# Reading a Nanobody Interface on 3-Hydroxyacyl-ACP Dehydratase, One Mutant at a Time

The target is 3-hydroxyacyl-ACP dehydratase from Betaproteobacteria, possibly a single domain of it.

Target sequence: MEVESALEFAADHPAFEGHFPGAPIVPGVLLLDAALHALEQSGHVVTEVASAKFLRPVGPGESLSLACQLERTGRARFVMSRGPENVASGQLVLGANA

Starting nanobody, numbered sequentially like the target, not by an antibody scheme: QVQLQESGGGLVQAGGSLRLSCAASGRTLSTRTMGWFRQAPGTEREFVAAIHTLVGFTYYADSVKGRFTISIDKAKNTVYLQMNSLKPEDTAVYYCAAARRLSRGGDYDYWGQGTQVTVSS

This is the structural model for those sequences.
């Protein structure tokens, strides 16, 4: 089972203010928050981030694809990509329905 | 539909410590950020600290860095603010707040009623 969504973070997103002057980068916690939100919009409850890797920096306005795959162990694996390049990945622990 | 209840405020001498607690109830799994704000009489409410509820990433206002620590007990749906090396200028009503998405000093969706902290010189 798979959840897919498109992601983009505006240049004026509040997470950029005062964070990295002159070279804004989307913080990893914002990427994680987006993955959590996508799974929750699909009816899944996320209770833990088991792992996360941030492979390449993401700038504001860049178009990303998020793909989440549900695993039998009660986990979901997510991958974020920019075209053919993976920019982040990780595993989430799913809980009982809220 | 998240309810927040602060506790742990009181009177303390300068240089002392207090730990504030914020117990969350209701649809708590729908909140991703919990934080603390404060407001002294005649001033605007100011951001103090925030924590992402799943990742544990923390944010602090410059005025409290190194003195205050925010933490979370996920099992109890409770966020703490450990306040060390307190100064008279820390005197304020402290409010717990929660947001559905990642937030820092921005907009929060749910607020507690506040707990008074008074630091005497």
């Amino acid at each position: 089972m798979e959840v897919e969504s498109a992601l983009e973070f505006a240049a004026d997103h509040p997470a950029f203010e005062g964070h990295f002057p002159g070279a804004p980068i989307v913080p990893g916690v914002l990427l994680l928050d987006a993955a959590l939100h996508a799974l929750e919009q699909s009816g899944h409850v996320v209770t833990e981030v088991a792992s996360a890797k941030f492979l390449r920096p993401v700038g504001p306005g860049e178009s990303l694809s998020l793909a989440c795959q549900l695993e039998r162990t009660g986990r979901a694996r997510f991958v974020m990509s920019r075209g053919p390049e993976n920019v982040a990945s990780g595993q989430l622990v799913l809980g009982a329905n809220a | 539909q998240v309810q927040l209840q602060e506790s742990g405020g009181g009177l303390v001498q300068a240089g002392g410590s207090l730990r504030l607690s914020c117990a969350a109830s209701g649809r708590t799994l729908s909140t991703r950020t919990m934080g603390w704000f404060r407001q002294a009489p005649g001033t605007e409410r100011e951001f103090v600290a925030a924590i992402h509820t799943l990742v544990g990433f923390t944010y602090y206002a410059d005025s409290v860095k190194g003195r205050f620590t925010i933490s979370i007990d996920k099992a109890k749906n409770t966020v703490y603010l450990q306040m060390n090396s307190l100064k008279p200028e820390d005197t304020a009503v402290y409010y717990c707040a929660a947001a559905r998405r990642l937030s820092r000093g921005g907009d929060y969706d749910y607020w507690g009623q506040g707990t008074q902290v008074t630091v005497s010189s």

Everything below, the structures as well as the binding outcomes, is computed from modeled complexes of nanobody and target; none of it is measured.

## 1. L29->N + R32->K

The interaction made by the L29->N + R32->K mutant is predicted to lose strength against the incumbent, here the starting design, which therefore stays. Both substitutions sit in the binder's CDR1. Neither the old nor the new side chains can be placed reliably on the target, so the contacts do not explain the drop.

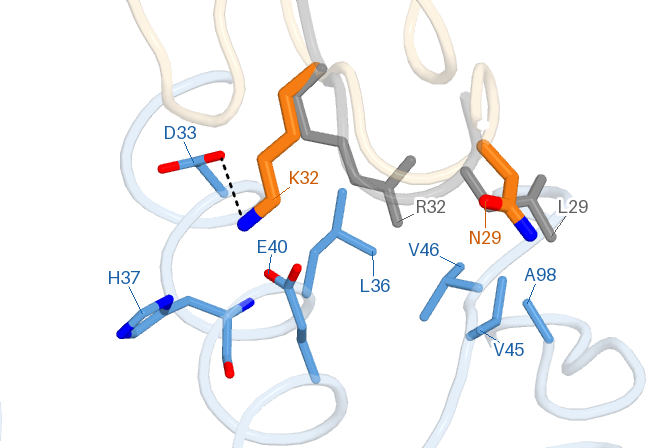
Close-up of R32->K and L29->N, with the old side chains gray, the new ones orange and target residues including D33, L36 and E40 blue. Dashes in these pictures mark polar contacts in a single prediction; only those that persist from model to model count as bonds in the text.

## 2. V55->I + R104->P

In this model, V55->I + R104->P renders the binder far stickier toward the target, and the mutant becomes the new incumbent. In CDR2, I55 now packs against the target's V29 and L32; in CDR3, P104 rests on its P14 and A15. The start offers no reliable pose for comparison. Plausibly, two nonpolar side chains suit these largely nonpolar patches, but the gain cannot be divided between them.

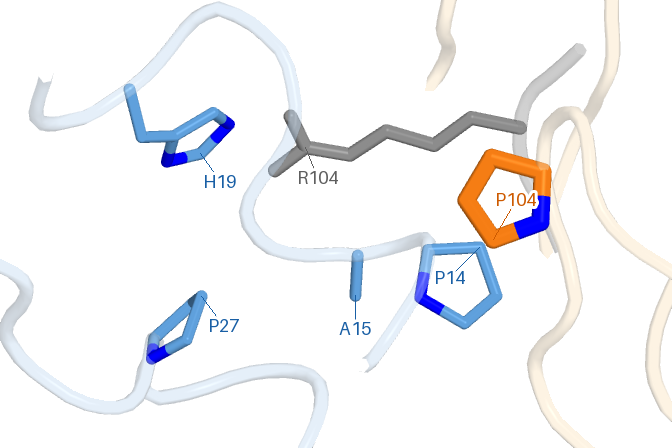
Close-up of R104->P, with the target's P14, A15, H19 and P27.

## 3. Y59->K + G106->A

What is modeled here is Y59->K + G106->A, and it appears to impair binding to the target severely; the incumbent stays. In CDR2, Y59 only grazes the target's A15 and V29, whereas K59 forms a salt bridge with its E17. In CDR3, G106 loses a marginal touch on P14 when it becomes alanine. Elsewhere, the binder's L54 gains V46, but H52 loses V29, L102 loses A15 and P104 loses P14. One new salt bridge probably does not repay that lost packing.

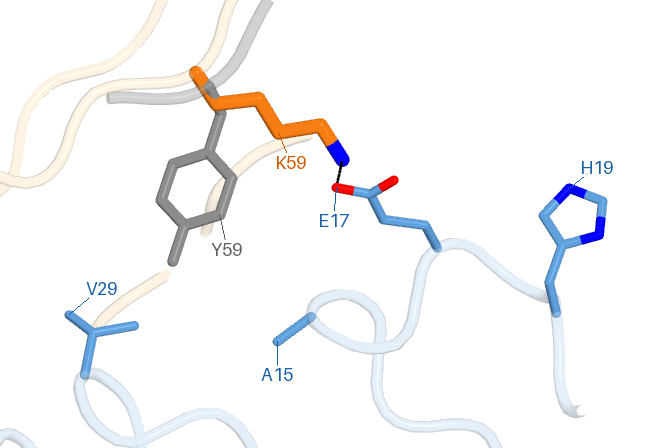
Close-up of Y59->K, with the target's A15, E17, H19 and V29.

## 4. R32->L + I55->L

Binding to the target after R32->L + I55->L: much reduced, tentatively, so the incumbent is kept. In the incumbent, CDR1's R32 packs on the target's L36, forms a salt bridge with E40 and hydrogen-bonds to the backbone of V46. L32 has no lasting contact, presumably because leucine has neither charge nor a polar group to replace those bonds. In CDR2, L55 keeps V29 and L32 and adds L36. The binder's T31 also gains a hydrogen bond to E40, and R101 packs on D33, while H52 loses V29. These gains do not rescue the prediction.

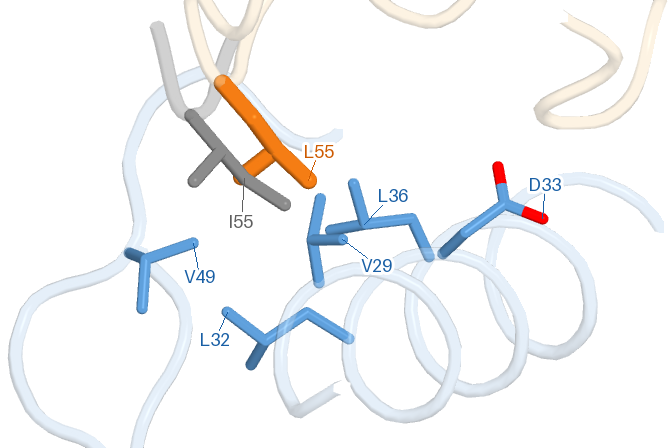
Close-up of I55->L, with the target's V29, L32, D33, L36 and V49.

## 5. I55->W + G106->D

The interaction made by the I55->W + G106->D mutant is predicted to lose a great deal of strength against the incumbent, which remains in place. I55 packs on the target's V29 and L32, and G106 lightly touches P14. With both substitutions, neither position has a dependable placement. Tryptophan's bulk may be too much for the space isoleucine fills, though the aspartate could share the blame.

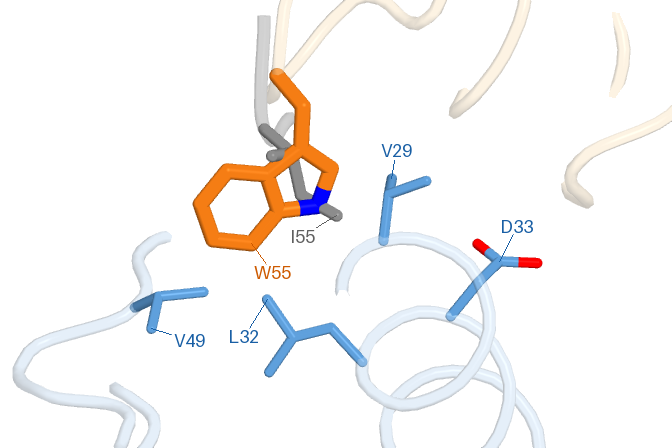
Close-up of I55->W, with the target's V29, L32, D33 and V49.

## 6. I55->D + F57->Y

In this model, I55->D + F57->Y renders the binder far less sticky toward the target, and the incumbent holds. Both residues belong to CDR2: I55 packs on the target's V29 and L32, and F57 on V29. Neither replacement is placed with confidence. A charged aspartate is likely a poor match for nonpolar V29 and L32; the tyrosine's share remains unknown.

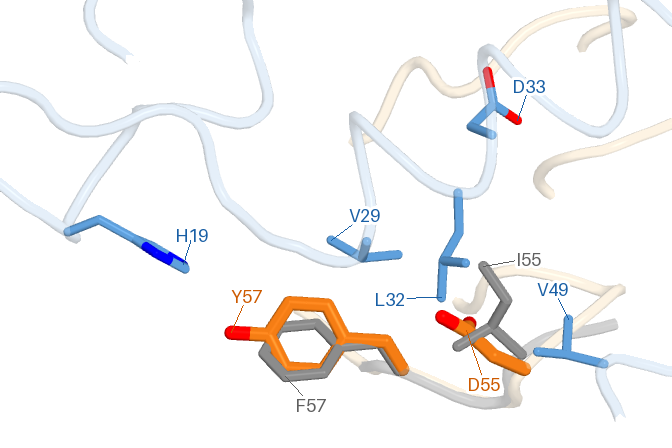
Close-up of I55->D and F57->Y laid onto the earlier design's pose, with the target's H19, V29, L32, D33 and V49.

## 7. H52->G + R101->N

What is modeled here is H52->G + R101->N, and it appears to impair binding to the target badly; the incumbent carries on. CDR2's H52 packs on the target's V29 and D33 and hydrogen-bonds to D33. CDR3's R101 forms a salt bridge with that same D33 and packs on H37. The mutant has no trustworthy pose. Both substitutions remove side-chain chemistry aimed at D33, which may be why the loss is large.

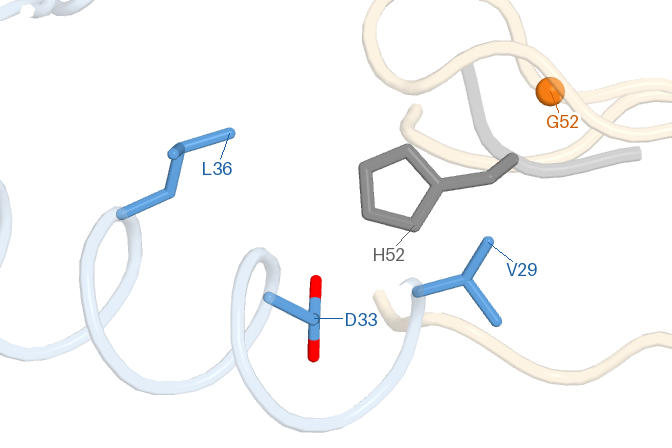
Close-up of H52->G, with the target's V29, D33 and L36.

## 8. R32->I + F57->D

Binding to the target after R32->I + F57->D: much reduced, tentatively, and the incumbent is unchanged. R32 brings packing on the target's L36, a salt bridge with E40 and a hydrogen bond to V46's backbone; F57 packs on V29. Neither new residue settles into a reliable position. Isoleucine cannot supply R32's charge, a likely cost, but this pair alone cannot separate it from the effect of D57.

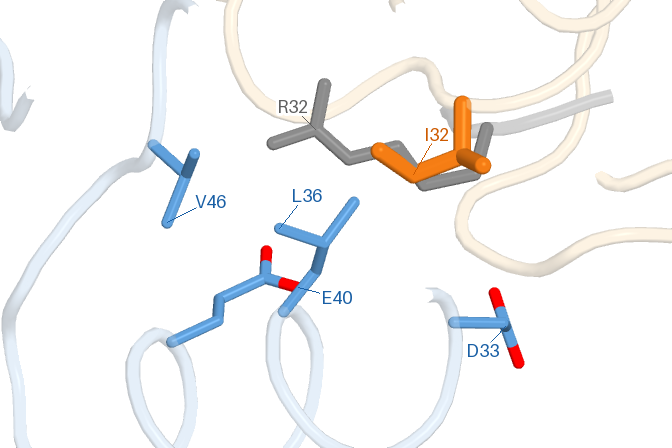
Close-up of R32->I, with the target's D33, L36, E40 and V46.

## 9. R32->K + R101->G

The interaction made by the R32->K + R101->G mutant is predicted to lose much of its strength against the incumbent, which stays. R32 engages the target's L36, E40 and V46, while R101 pairs with D33 and packs on H37. Neither position is confidently placed afterwards. K32 retains a positive charge, but G101 has no side chain with which to pair with D33, a probable contributor to the loss.

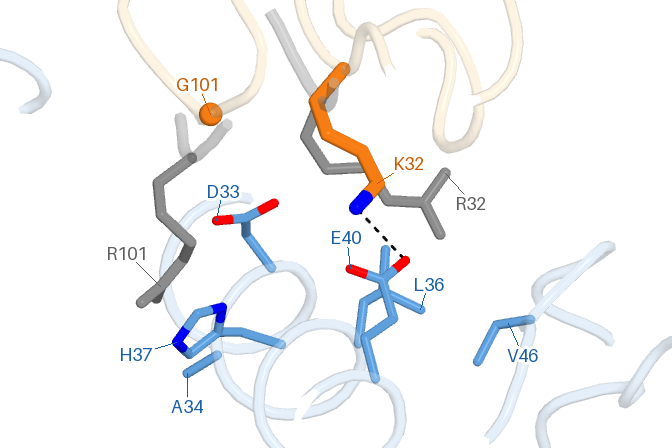
Close-up of R32->K and R101->G, with the target's D33, A34, L36, H37, E40 and V46.

## 10. L54->F + Y59->F

In this model, L54->F + Y59->F renders the binder far less sticky toward the target, so the incumbent is retained. Both positions are in CDR2. L54 packs on the target's L36, T47 and E48, and Y59 makes only slight contact with A15 and V29. The new pose is unreliable. Phenylalanine is bulkier than leucine and may fit poorly at position 54, but the loss could also come from position 59.

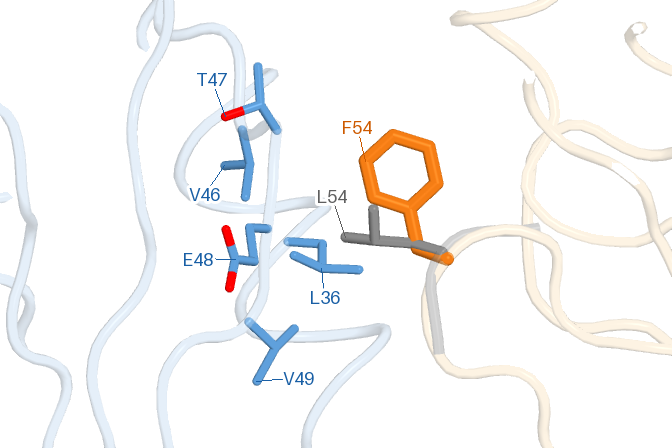
Close-up of L54->F, with the target's L36, V46, T47, E48 and V49.

## 11. L54->I + G105->L

What is modeled here is L54->I + G105->L, and it appears to impair binding to the target strongly; the incumbent stays. I54 keeps L54's packing on the target's L36, T47 and E48. In CDR3, G105 trades a faint touch on P14 for L105's packing on E17. I55 gains L36, but R32 loses both its packing there and its hydrogen bond to V46's backbone, and P104 loses P14. Placing a nonpolar leucine against charged E17 is probably a weak exchange for those contacts.

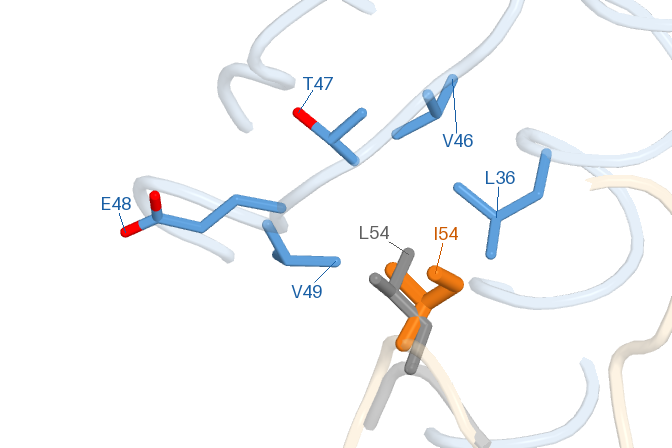
Close-up of L54->I, with the target's L36, V46, T47, E48 and V49.

## 12. L54->I + S103->V

Binding to the target after L54->I + S103->V: reduced, tentatively, and the incumbent is kept. I54 again preserves packing on the target's L36, T47 and E48, and CDR3's V103 touches P14 as lightly as S103 did. The differences appear elsewhere: R32 loses its hydrogen bond to V46's backbone, and H52 its packing on V29. Those losses may account for the decline, though neither substitution can be singled out.

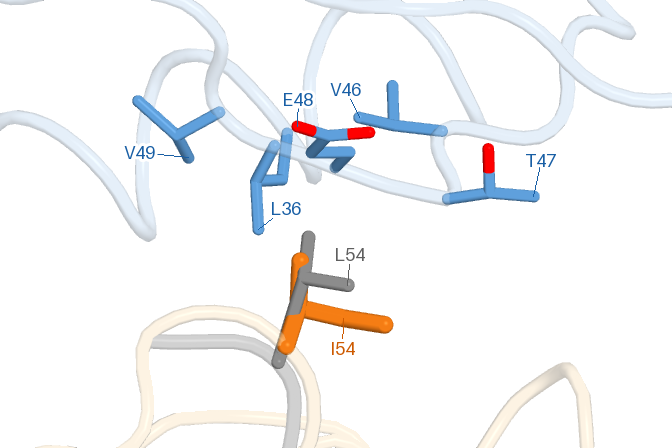
Close-up of L54->I, with the target's L36, V46, T47, E48 and V49.

## 13. L29->I + Y59->E

The interaction made by the L29->I + Y59->E mutant is predicted to lose much strength against the incumbent, which remains. In CDR1, L29 packs on the target's A98, while I29 packs on V45 instead. In CDR2, Y59's slight contact with A15 and V29 becomes an equally slight one with A15 and H19. L102 also loses A15. These modest shifts do not fully explain so large a drop.

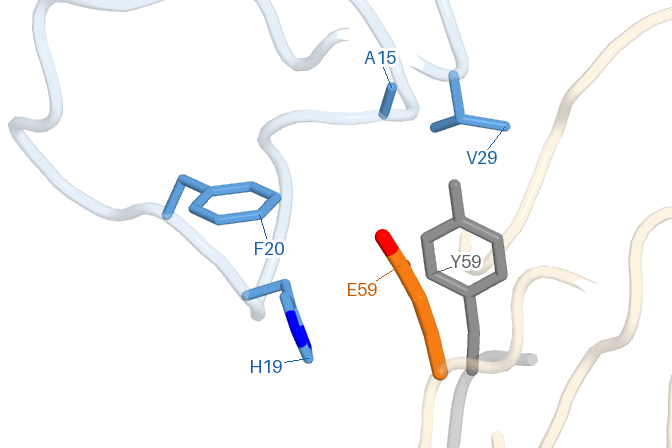
Close-up of Y59->E, with the target's A15, H19, F20 and V29.

## 14. R32->Y + R101->L

In this model, R32->Y + R101->L renders the binder far less sticky toward the target; the incumbent survives. The substitutions replace two arginines, one paired with the target's E40 and the other with D33. No reliable pose remains. Neither tyrosine nor leucine carries the positive charge needed for those salt bridges, a likely reason for the loss, although the two effects cannot be separated.

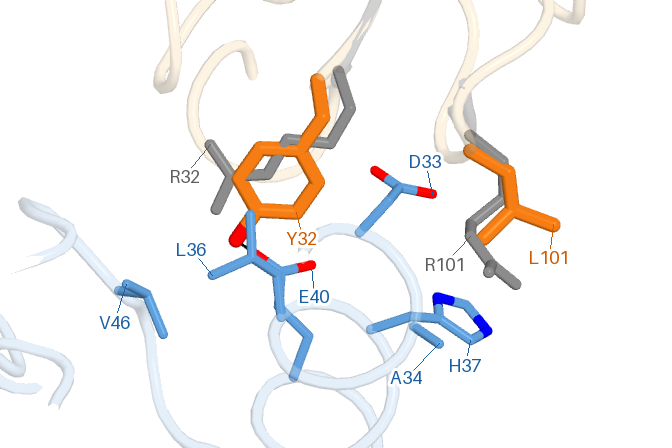
Close-up of R32->Y and R101->L, with the target's D33, A34, L36, H37, E40 and V46.

## 15. I55->V + F57->D

What is modeled here is I55->V + F57->D, and it appears to leave binding to the target about the same; the incumbent is not replaced. V55 keeps the packing on the target's V29 and L32, and D57 still packs on V29. Valine is likely close enough to isoleucine in shape and polarity to do the same job. D57 is tolerated in this pairing, which makes it a less likely sole culprit in mutant 8.

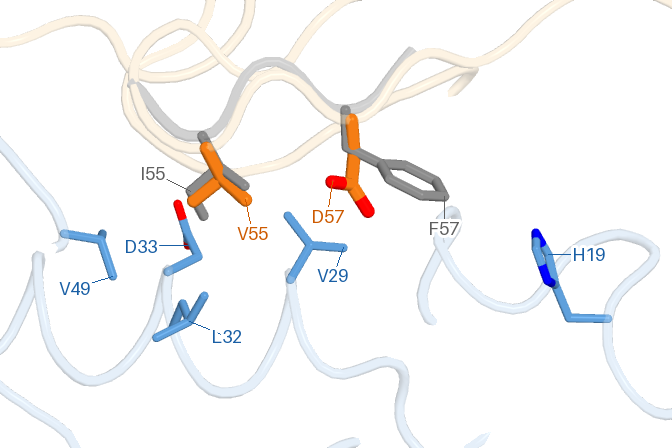
Close-up of I55->V and F57->D, with the target's H19, V29, L32, D33 and V49.

## 16. S30->R + R32->H

Binding to the target after S30->R + R32->H: improved, tentatively, and this mutant becomes the new incumbent. Both positions are in CDR1. S30 has no lasting contact, and R30 only brushes the target's E40. H32 gives up R32's salt bridge and its bond to V46's backbone, but hydrogen-bonds to D33 and E40 and packs on D33, L36, H37 and E40. I55 also gains L36. Histidine's polar, aromatic ring may suit this mixed surface, though R30 could contribute.

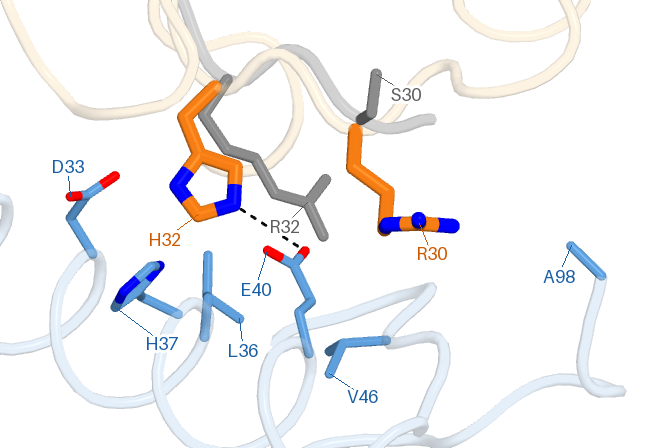
Close-up of R32->H and S30->R, with the target's D33, L36, H37, E40, V46 and A98.

## 17. L102->R + S103->D

The interaction made by the L102->R + S103->D mutant is predicted to lose a great deal of strength against the incumbent, which stays. In CDR3, L102 packs on the target's A15, V29, L30 and D33, and its backbone hydrogen-bonds to D33; S103 scarcely meets P14. The mutant's pose is not dependable. A charged arginine probably suits the nonpolar part of L102's site poorly, but D103 may also matter.

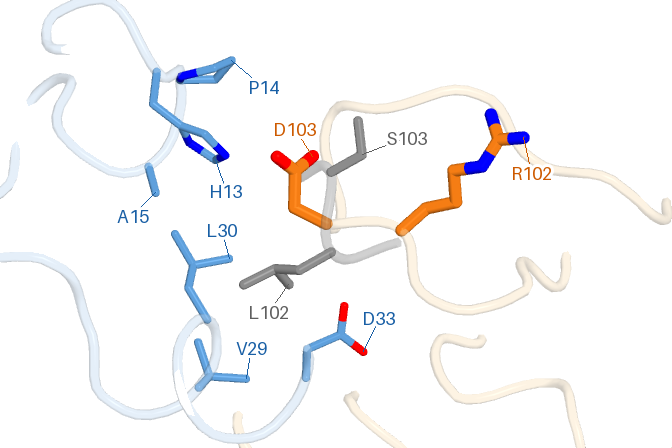
Close-up of L102->R and S103->D, with the target's H13, P14, A15, V29, L30 and D33.

## 18. R30->N + R101->K

In this model, R30->N + R101->K renders the binder far less sticky toward the target, and the incumbent is kept. N30 packs on the target's E40, which R30 only brushes. K101 keeps a positive charge but merely skims D33, without R101's salt bridge or its packing on H37. I55 loses L36 as well. The weakened contact at D33 is the likelier cost, though the pair does not prove it.

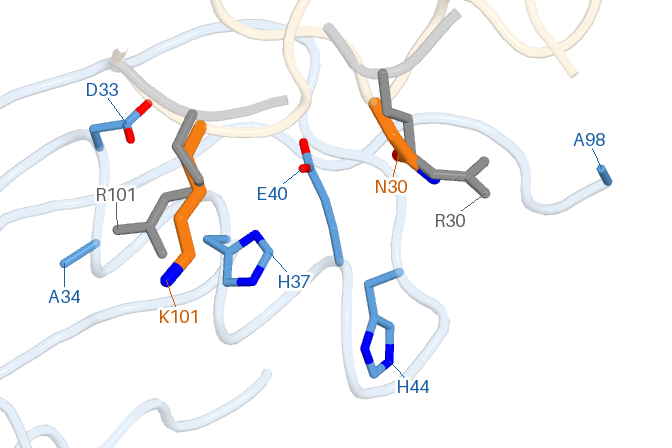
Close-up of R101->K and R30->N, with the target's D33, A34, H37, E40, H44 and A98.

## The best design

The overall best is mutant 16, which carries S30->R, R32->H, V55->I and R104->P relative to the start. It is predicted to bind far better than the start, through an interface modeled with moderate confidence.

Final nanobody sequence: QVQLQESGGGLVQAGGSLRLSCAASGRTLRTHTMGWFRQAPGTEREFVAAIHTLIGFTYYADSVKGRFTISIDKAKNTVYLQMNSLKPEDTAVYYCAAARRLSPGGDYDYWGQGTQVTVSS

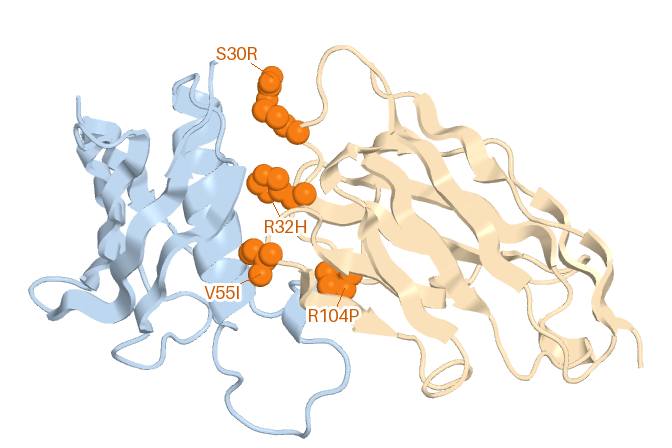
The whole final complex, with the target pale blue, the binder pale orange and the side chains that differ from the start shown as orange spheres.

## What this target wants from a binder

The predictions favor polar side chains around the target's D33 and E40. Histidine at binder position 32 reaches both, and H52 also bonds to D33. Arginine at 101 pairs with D33 and packs on H37; asparagine, glycine, leucine and lysine there all accompany large predicted losses, each alongside another substitution.

Around the target's V29, L32 and L36, they favor compact, nonpolar side chains. At position 55, isoleucine serves well and valine about equally; leucine, tryptophan and aspartate all appear in much weaker pairs. Leucine is the safest choice at 54, since isoleucine keeps its direct contacts yet appears only in weaker mutants. L102 and P104 cover the patch around A15, with L102 reaching V29 and L30 and P104 reaching P14. F57 packs on V29, but aspartate is tolerated there beside V55.

The predictions advise against putting charge at 55 or 102, removing the side chain at 52 or 101, and assuming that a new contact pays for lost ones. Y59 touches little, yet lysine, phenylalanine and glutamate there all come with large losses. Because every mutant combines two substitutions, these remain leads to test singly, not settled rules.